A tryptophan in a loop, with phenylalanine and tyrosine side chains nearby, marks the site considered here on a bacterial 3'-5' exonuclease. The binder is a 63-residue miniprotein that meets this site with two helices. All structures and outcomes are computed predictions, with no binding measurements behind them.

Target sequence: MTTIVAGLDIESTGLDFRANHKIIEIAITRYELETQKHIDSLAMRFNPRRSIDPKAQAVHGICLEDLAAEPLLADHASSVASFLSSSDIWIAHNGEAFDIPFIRHELKSYGFSLPDVPLIDTVFSLWATEDGKRPRLEELAFSLGFVYDKAKAHSALYDTDLMMHCFFKAREKYGFYKLPFESA

Starting binder sequence: NRDEIEERLAVLAGRIIREMRKAERLEGSSDPSEQAILANLRAQGAVDIAEYNRLVAEYQRAR

Predicted complex (target, then binder):
């Protein structure tokens, strides 16, 4: 049996899609769950046709000028939707609160609805912090012995790849993130 | 209901961390009594982590 897992991460013009913020970068990387074999990836930047909130830019370092020649998300919405819909499980860090609602909102505005795919949200990894609080991705990675390269941080592709390494290592070494249909 | 589950997750996470740290200190030991303690920590850890996974799933279903 082959289970397709899709790790995903976005960068945006700001946090609140209800305030007309837009996705500027998406990475989706798919793996076979049972073998951990990488299948394929989709990594794109988009012209948001609006300004970037300075607080968001301070986090991800992407300025509007960098996006001027990039395509519109509207022109690739079907590809993004197809990539996500063909996956059995989504994996995202804080994706329940941020990435998934944001992506659903944007794709719906272009006429695409996503199925209700189960989500593993790596933010619920309270074991990864000394104080038992929800970890930042950097904290999760550090708890599992990975280096977090701050120069590459908050690039969607880098963050997604790191998260997927954490996901697989925590599953293999400790048994975290196991699903009910998997043997204990 | 989410608040109750999150409290249980936090308690269980603390126990798992302590078990993992103890196991790390004993890894590579050639002392038979420490090897037995390590085996017990790993067994208990597996049980606690399985419960942790169940509670996370329950948390995500709760509204």
């Amino acid at each position: 049996m082959t289970t397709i897992v899709a790790g995903l991460d976005i960068e945006s013009t700001g946090l609140d899609f209800r305030a007309n913020h837009k996705i500027i970068e998406i990475a989706i990387t798919r793996y076979e769950l049972e073998t951990q074999k990488h299948i394929d990836s989709l990594a794109m930047r988009f012209n948001p046709r609006r300004s970037i909130d300075p607080k968001a830019q301070a986090v991800h370092g992407i300025c509007l000028e960098d996006l001027a020649a990039e395509p519109l998300l509207a022109d690739h919405a079907s590809s993004v939707a197809s990539f996500l819909s063909s996956s059995d499980i989504w994996i995202a860090h804080n994706g329940e609160a941020f990435d998934i609602p944001f992506i659903r909102h944007e794709l719906k505005s272009y006429g695409f609805s996503l199925p209700d795919v189960p989500l593993i949200d790596t933010v619920f990894s309270l074991w990864a912090t000394e104080d038992g609080k929800r970890p930042r991705l950097e904290e999760l990675a550090f708890s599992l012995g990975f280096v977090y390269d701050k120069a590459k941080a908050h690039s969607a592709l880098y963050d997604t790849d790191l998260m997927m390494h954490c996901f697989f290592k925590a599953r293999e070494k400790y048994g975290f993130y196991k699903l009910p249909f998997e043997s204990a | 209901n989410r608040d109750e589950i999150e409290e249980r997750l936090a308690v269980l996470a603390g126990r798992i961390i302590r078990e993992m740290r103890k196991a790390e200190r004993l890894e590579g030991s050639s002392d038979p009594s420490e090897q037995a303690i390590l085996a017990n920590l790993r067994a208990q850890g597996a049980v606690d982590i399985a419960e942790y996974n169940r509670l996370v799933a329950e948390y995500q279903r709760a509204r």

In the starting model, helix 1 of the binder sets Ala13 against target Leu126 and Trp127, Ile17 against Trp127, Ile16 against Phe176 and Met20 against Tyr174. Binder Arg2 and Glu6 form salt bridges with target Glu96 and Arg134, respectively. Helix 2 contributes Ile49, Tyr52, Asn53, Val56, Tyr59 and Gln60. Every substitution is in the binder, and each candidate is built from and compared with the incumbent, the best design so far.

Candidate 1 combines p.Tyr59Gly and p.Gln60Tyr, and the predicted effect is unfavorable for binding. In the incumbent, both helix 2 residues rest on target Phe124, while Tyr59 hydrogen-bonds to target Arg134 and Gln60 to the backbone of target Leu119. The candidate cannot be placed reliably on the target. Removing these side chains and introducing a helix-weakening glycine could each contribute, and neither substitution is kept.

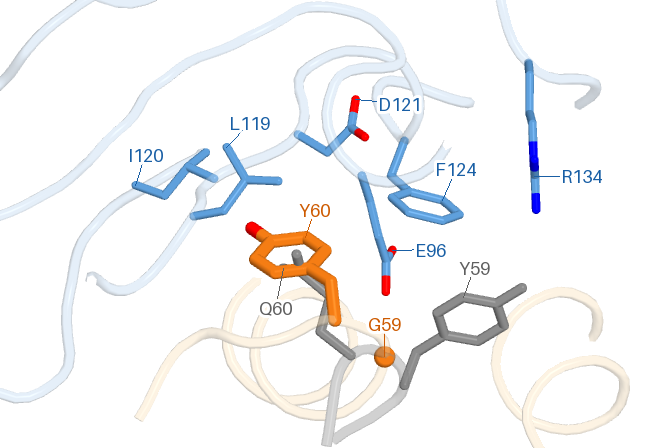
The p.Tyr59Gly and p.Gln60Tyr sites, with old side chains in gray, new in orange, and target residues including Leu119, Phe124 and Arg134 in blue. Each close-up shows one of several predicted models, with close polar atoms joined by dashes; the text follows the consensus of the predictions, so the two can differ.

Candidate 2, p.Met20Ile, is predicted to enhance affinity greatly compared with the incumbent. Both residues lie against target Tyr174 from helix 1, so the contacts alone do not explain the gain. The branched, less flexible isoleucine may give up less freedom on settling against the ring. The substitution is carried forward.

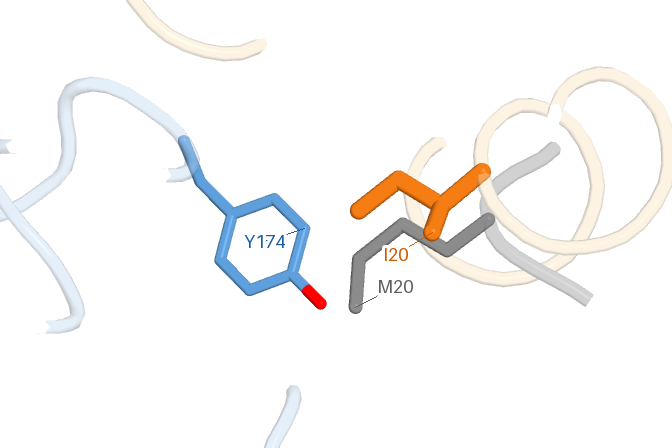
The p.Met20Ile substitution beside target Tyr174.

For candidate 3, p.Ala13Phe, predicted affinity is sharply diminished versus the incumbent. The alanine methyl on helix 1 fits against target Leu126 and Trp127, whereas the phenylalanine variant yields no dependable bound arrangement. The helix probably passes too close to the target loop to admit a ring. Ala13 stays.

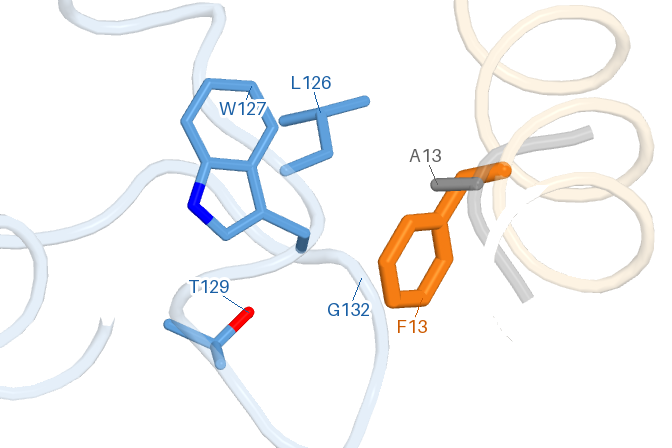
The p.Ala13Phe substitution with target Leu126, Trp127, Thr129 and Gly132.

Candidate 4 introduces p.Val56Trp, with a computed effect that is strongly unfavorable for binding. Valine on helix 2 contacts target Phe124, and tryptophan keeps that partner while also reaching Ile120. However, binder Asn53 loses its packing against target Phe176, as does binder Gln60 against Phe124. The bulky indole appears to make its contact at its neighbors' expense, and Val56 is retained.

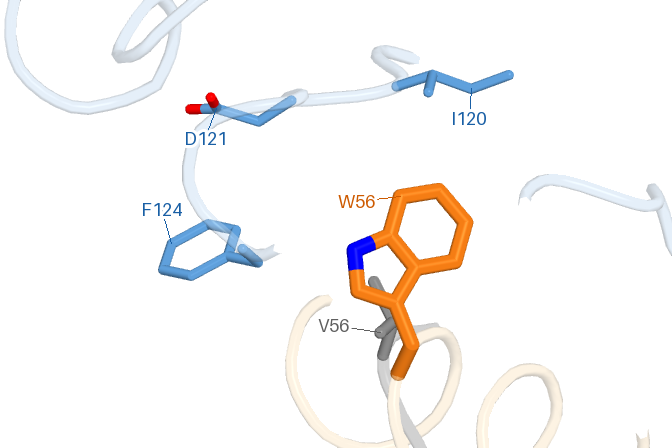
The p.Val56Trp substitution with target Ile120, Asp121 and Phe124.

Candidate 5, p.Ile16Gln, is predicted to reduce affinity substantially relative to the incumbent. This helix 1 position touches target Phe176 in both models. The likely difference is chemical: an amide is costly to withdraw from water, and a phenyl ring offers it little compensation. The incumbent keeps Ile16.

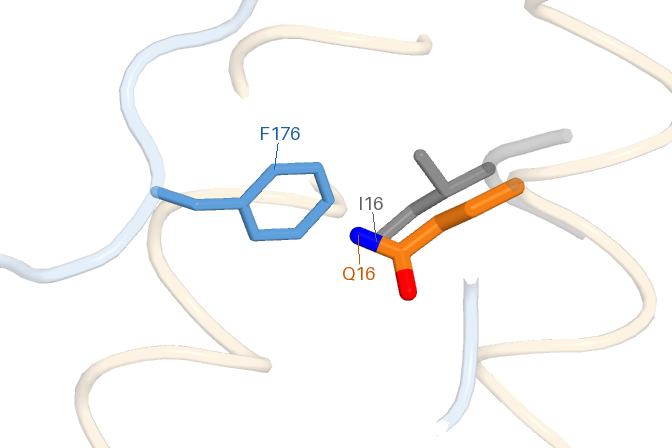
The p.Ile16Gln substitution beside target Phe176.

For candidate 6, which pairs p.Ala10Ser with p.Tyr59Arg, modelled affinity falls far below that of the incumbent. Binder Ala10 only grazes target Leu126 and Gly132, while Tyr59 engages target Phe124 and Arg134. No trustworthy placement emerges for the candidate. Arginine would remove the aromatic ring and bring positive charge near Arg134, but this pair alone cannot assign the cause. Both substitutions are dropped.

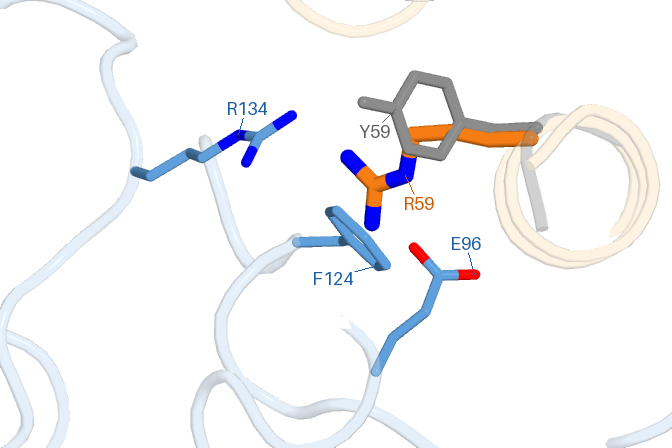
The p.Tyr59Arg substitution, laid onto the earlier design's pose, with target Glu96, Phe124 and Arg134.

Candidate 7 carries p.Ile17Phe, and the predicted effect is favorable for binding. Where isoleucine on helix 1 meets target Trp127, phenylalanine lies along Ala128, Thr129 and Glu130. Binder Ile16 switches from target Phe176 to Trp127, and binder Ile49 and Asn53 lose their packing against target Gly175 and Phe176, respectively. Broader coverage of the loop plausibly outweighs these losses. This candidate becomes the incumbent.

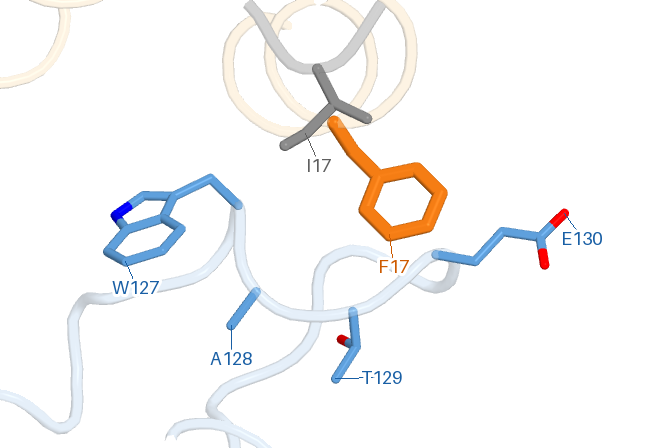
The p.Ile17Phe substitution with target Trp127, Ala128, Thr129 and Glu130.

Candidate 8, with p.Phe17His and p.Gln60Lys, is predicted to roughly preserve the incumbent's affinity. Histidine still contacts target Thr129 and Glu130, giving up Ala128 but adding a hydrogen bond to the Trp127 backbone. Lysine, like glutamine, bonds to the backbone of target Leu119. Each replacement seems to cover much of its predecessor's role, although opposing effects could also cancel. Neither is adopted.

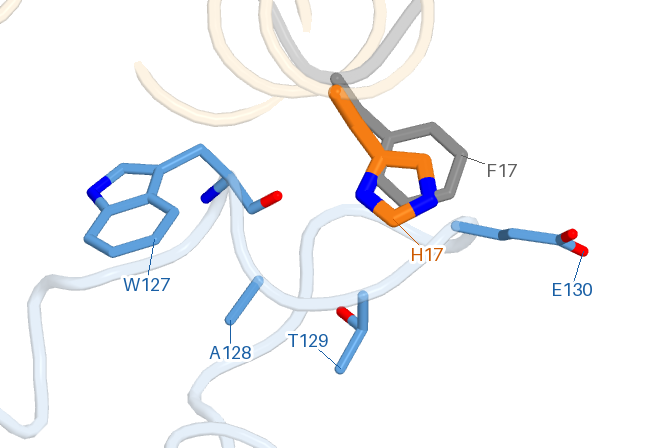
The p.Phe17His substitution with the target segment from Trp127 to Glu130.

For candidate 9, p.Ala10Leu, computed affinity is retained at about the incumbent's level. Leucine turns a marginal approach to target Leu126 and Gly132 into packing against Gly132. Binder Ile16 and Asn53 regain target Phe176 and binder Ile49 regains Gly175, while Asn53 leaves target Lys178. The added contacts bring no evident advantage, and Ala10 remains.

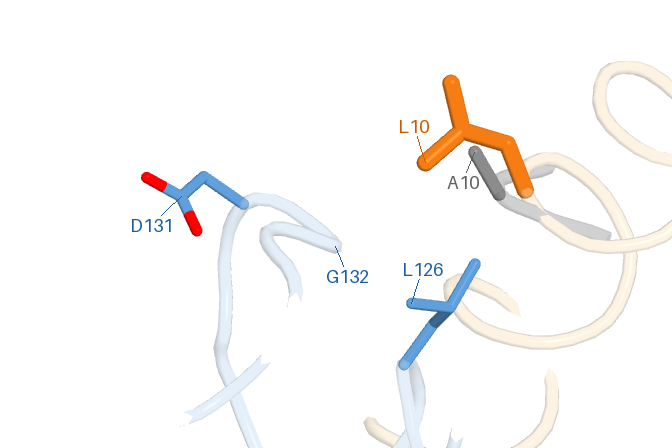
The p.Ala10Leu substitution with target Leu126, Asp131 and Gly132.

Candidate 10 introduces p.Tyr59Trp, whose predicted effect is essentially neutral for binding. Tryptophan stays against target Phe124, loses the hydrogen bond to Arg134 and gains packing with Glu96. Set beside the glycine and arginine candidates, each of which carries a second substitution, this suggests that an aromatic face matters more here than that particular bond. Tyr59 is kept.

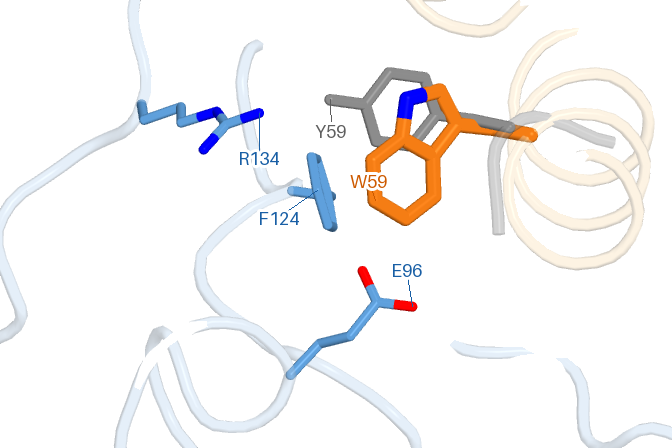
The p.Tyr59Trp substitution with target Glu96, Phe124 and Arg134.

Candidate 11, combining p.Ala13Gly and p.Gly14Arg, is predicted to enhance affinity over the incumbent. Without its methyl, binder position 13 only brushes target Leu126 and Trp127. Position 14, previously without a stable partner, now rests against target Asp131. Arginine may suit this acidic stretch, though no salt bridge is modelled, and glycine may ease a tight fit, consistent with the result for phenylalanine at 13. Their contributions cannot be separated, and both are carried forward.

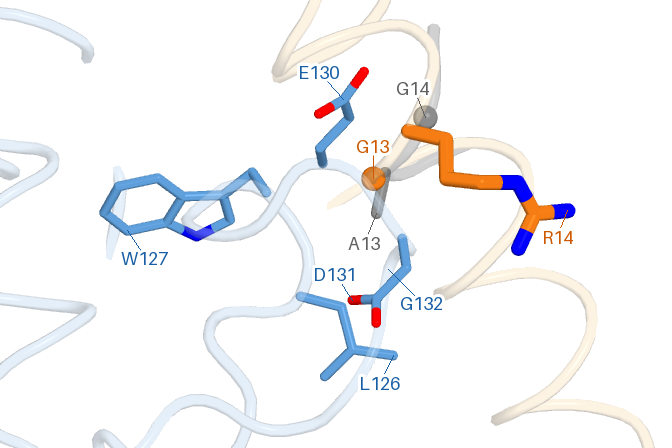
The p.Ala13Gly and p.Gly14Arg sites with target Leu126, Trp127, Glu130, Asp131 and Gly132.

For candidate 12, p.Phe17Asn, expected affinity is about that of the incumbent. The phenylalanine, which now spans target Trp127 through Glu130, gives way to an amide that hydrogen-bonds to the Trp127 backbone. Binder Tyr52 also loses its packing against target Leu126. As with histidine, a backbone bond may compensate for reduced surface contact. Phe17 stays.

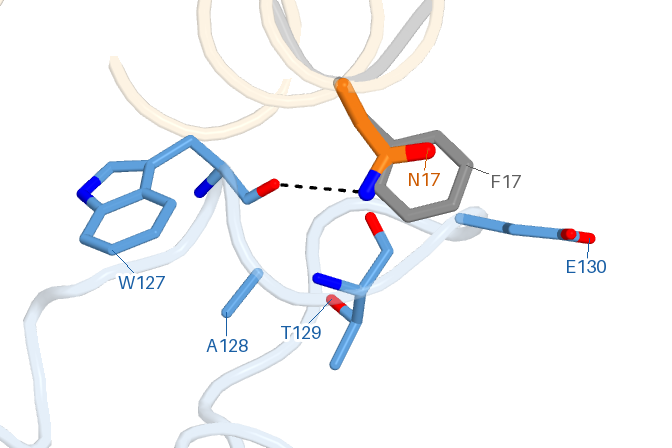
The p.Phe17Asn substitution with target Trp127, Ala128, Thr129 and Glu130.

Candidate 13 carries p.Arg42Met, with a computed effect close to neutral for binding. Neither side chain at this helix 2 position makes lasting contact with the target, which probably explains why removing the charge matters so little. The incumbent is unchanged.

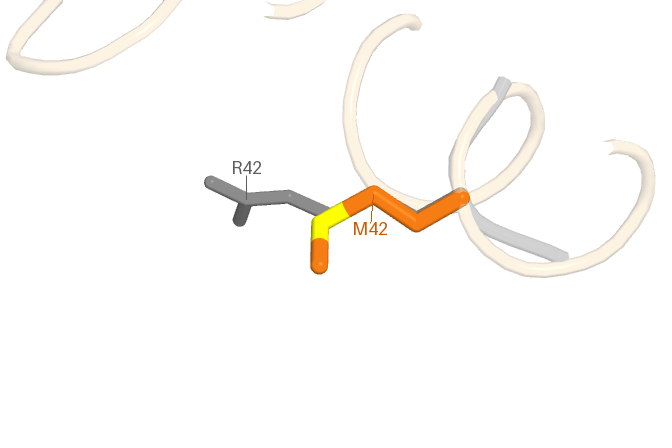
The p.Arg42Met substitution, with no target residue near enough to be drawn.

Candidate 14, p.Ala10Ser alone, is predicted to preserve affinity at roughly the incumbent's level. Serine replaces alanine's glancing contacts with a hydrogen bond to the backbone of target Gly132, perhaps merely exchanging one made with water. This tolerance points to p.Tyr59Arg as the likelier liability in candidate 6, although the surrounding binder has since changed. Serine is not adopted.

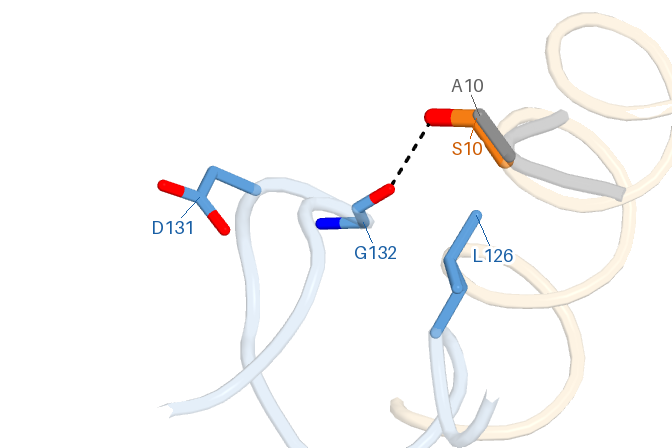
The p.Ala10Ser substitution with target Leu126, Asp131 and Gly132.

For candidate 15, p.Tyr52Leu, predicted affinity is diminished versus the incumbent. Tyrosine on helix 2 hydrogen-bonds to the backbone of target Phe124 and Leu126 and nestles against Leu126, Trp127 and Phe176. Leucine keeps only the Trp127 and Phe176 contacts, while binder Ile16 and Ile20 pick up Phe176. This extra nonpolar contact apparently cannot replace the tyrosine's reach and hydroxyl bonds, and Tyr52 is retained.

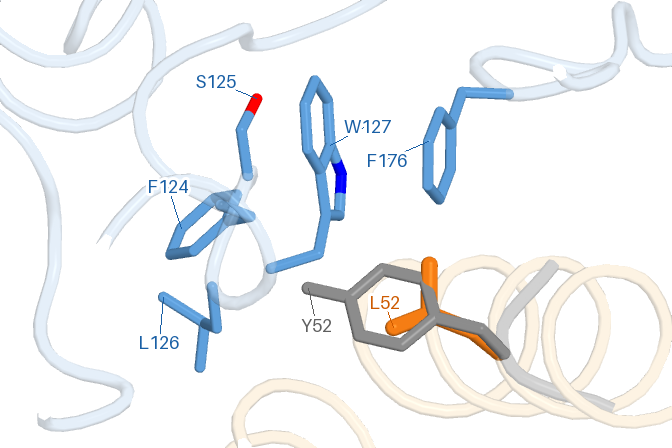
The p.Tyr52Leu substitution with target Phe124, Ser125, Leu126, Trp127 and Phe176.

The best design overall is candidate 11, which carries p.Ala13Gly, p.Gly14Arg, p.Ile17Phe and p.Met20Ile. It is predicted to bind far better than the starting design, and its interface is modelled with confidence.

Final binder sequence: NRDEIEERLAVLGRRIFREIRKAERLEGSSDPSEQAILANLRAQGAVDIAEYNRLVAEYQRAR

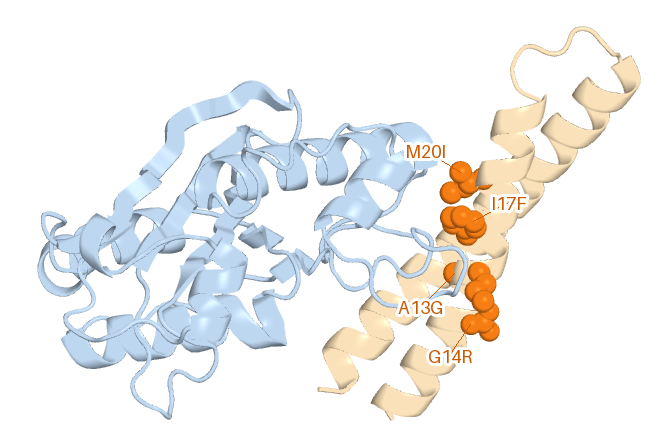
The final complex, with the target in pale blue, the binder in pale orange and side chains that differ from the start as orange spheres.

Against this target, the predictions favor a binder that covers the aromatic residues with nonpolar side chains and hydrogen-bonds to the loop backbone. On helix 1, this means isoleucine at 20 against target Tyr174, a hydrophobic residue at 16 near target Trp127 and Phe176, and glycine at 13 together with arginine at 14, which meets target Asp131. Position 17 favors phenylalanine over isoleucine, with asparagine comparable and histidine apparently so, both bonding to the target's Trp127 backbone. Positions 10 and 42 tolerate the single substitutions tried.

On helix 2, the predictions favor tyrosine at 52 for both packing and backbone bonds, a compact residue at 56, and probably an aromatic ring at 59 against target Phe124. The final model also has binder Ile49 against target Tyr174 and Phe176, and binder Arg21, Asn53 and Gln60 bonded to the backbone of target Ser143, Gly175 and Leu119, respectively. Salt bridges join binder Arg2 and Arg63 to target Glu96, and binder Glu6 to target Arg134. None of these supporting residues is tested alone. The predictions disfavor bulky rings at 13 or 56, a polar amide at 16, leucine at 52, and the paired substitutions that remove the ring at 59.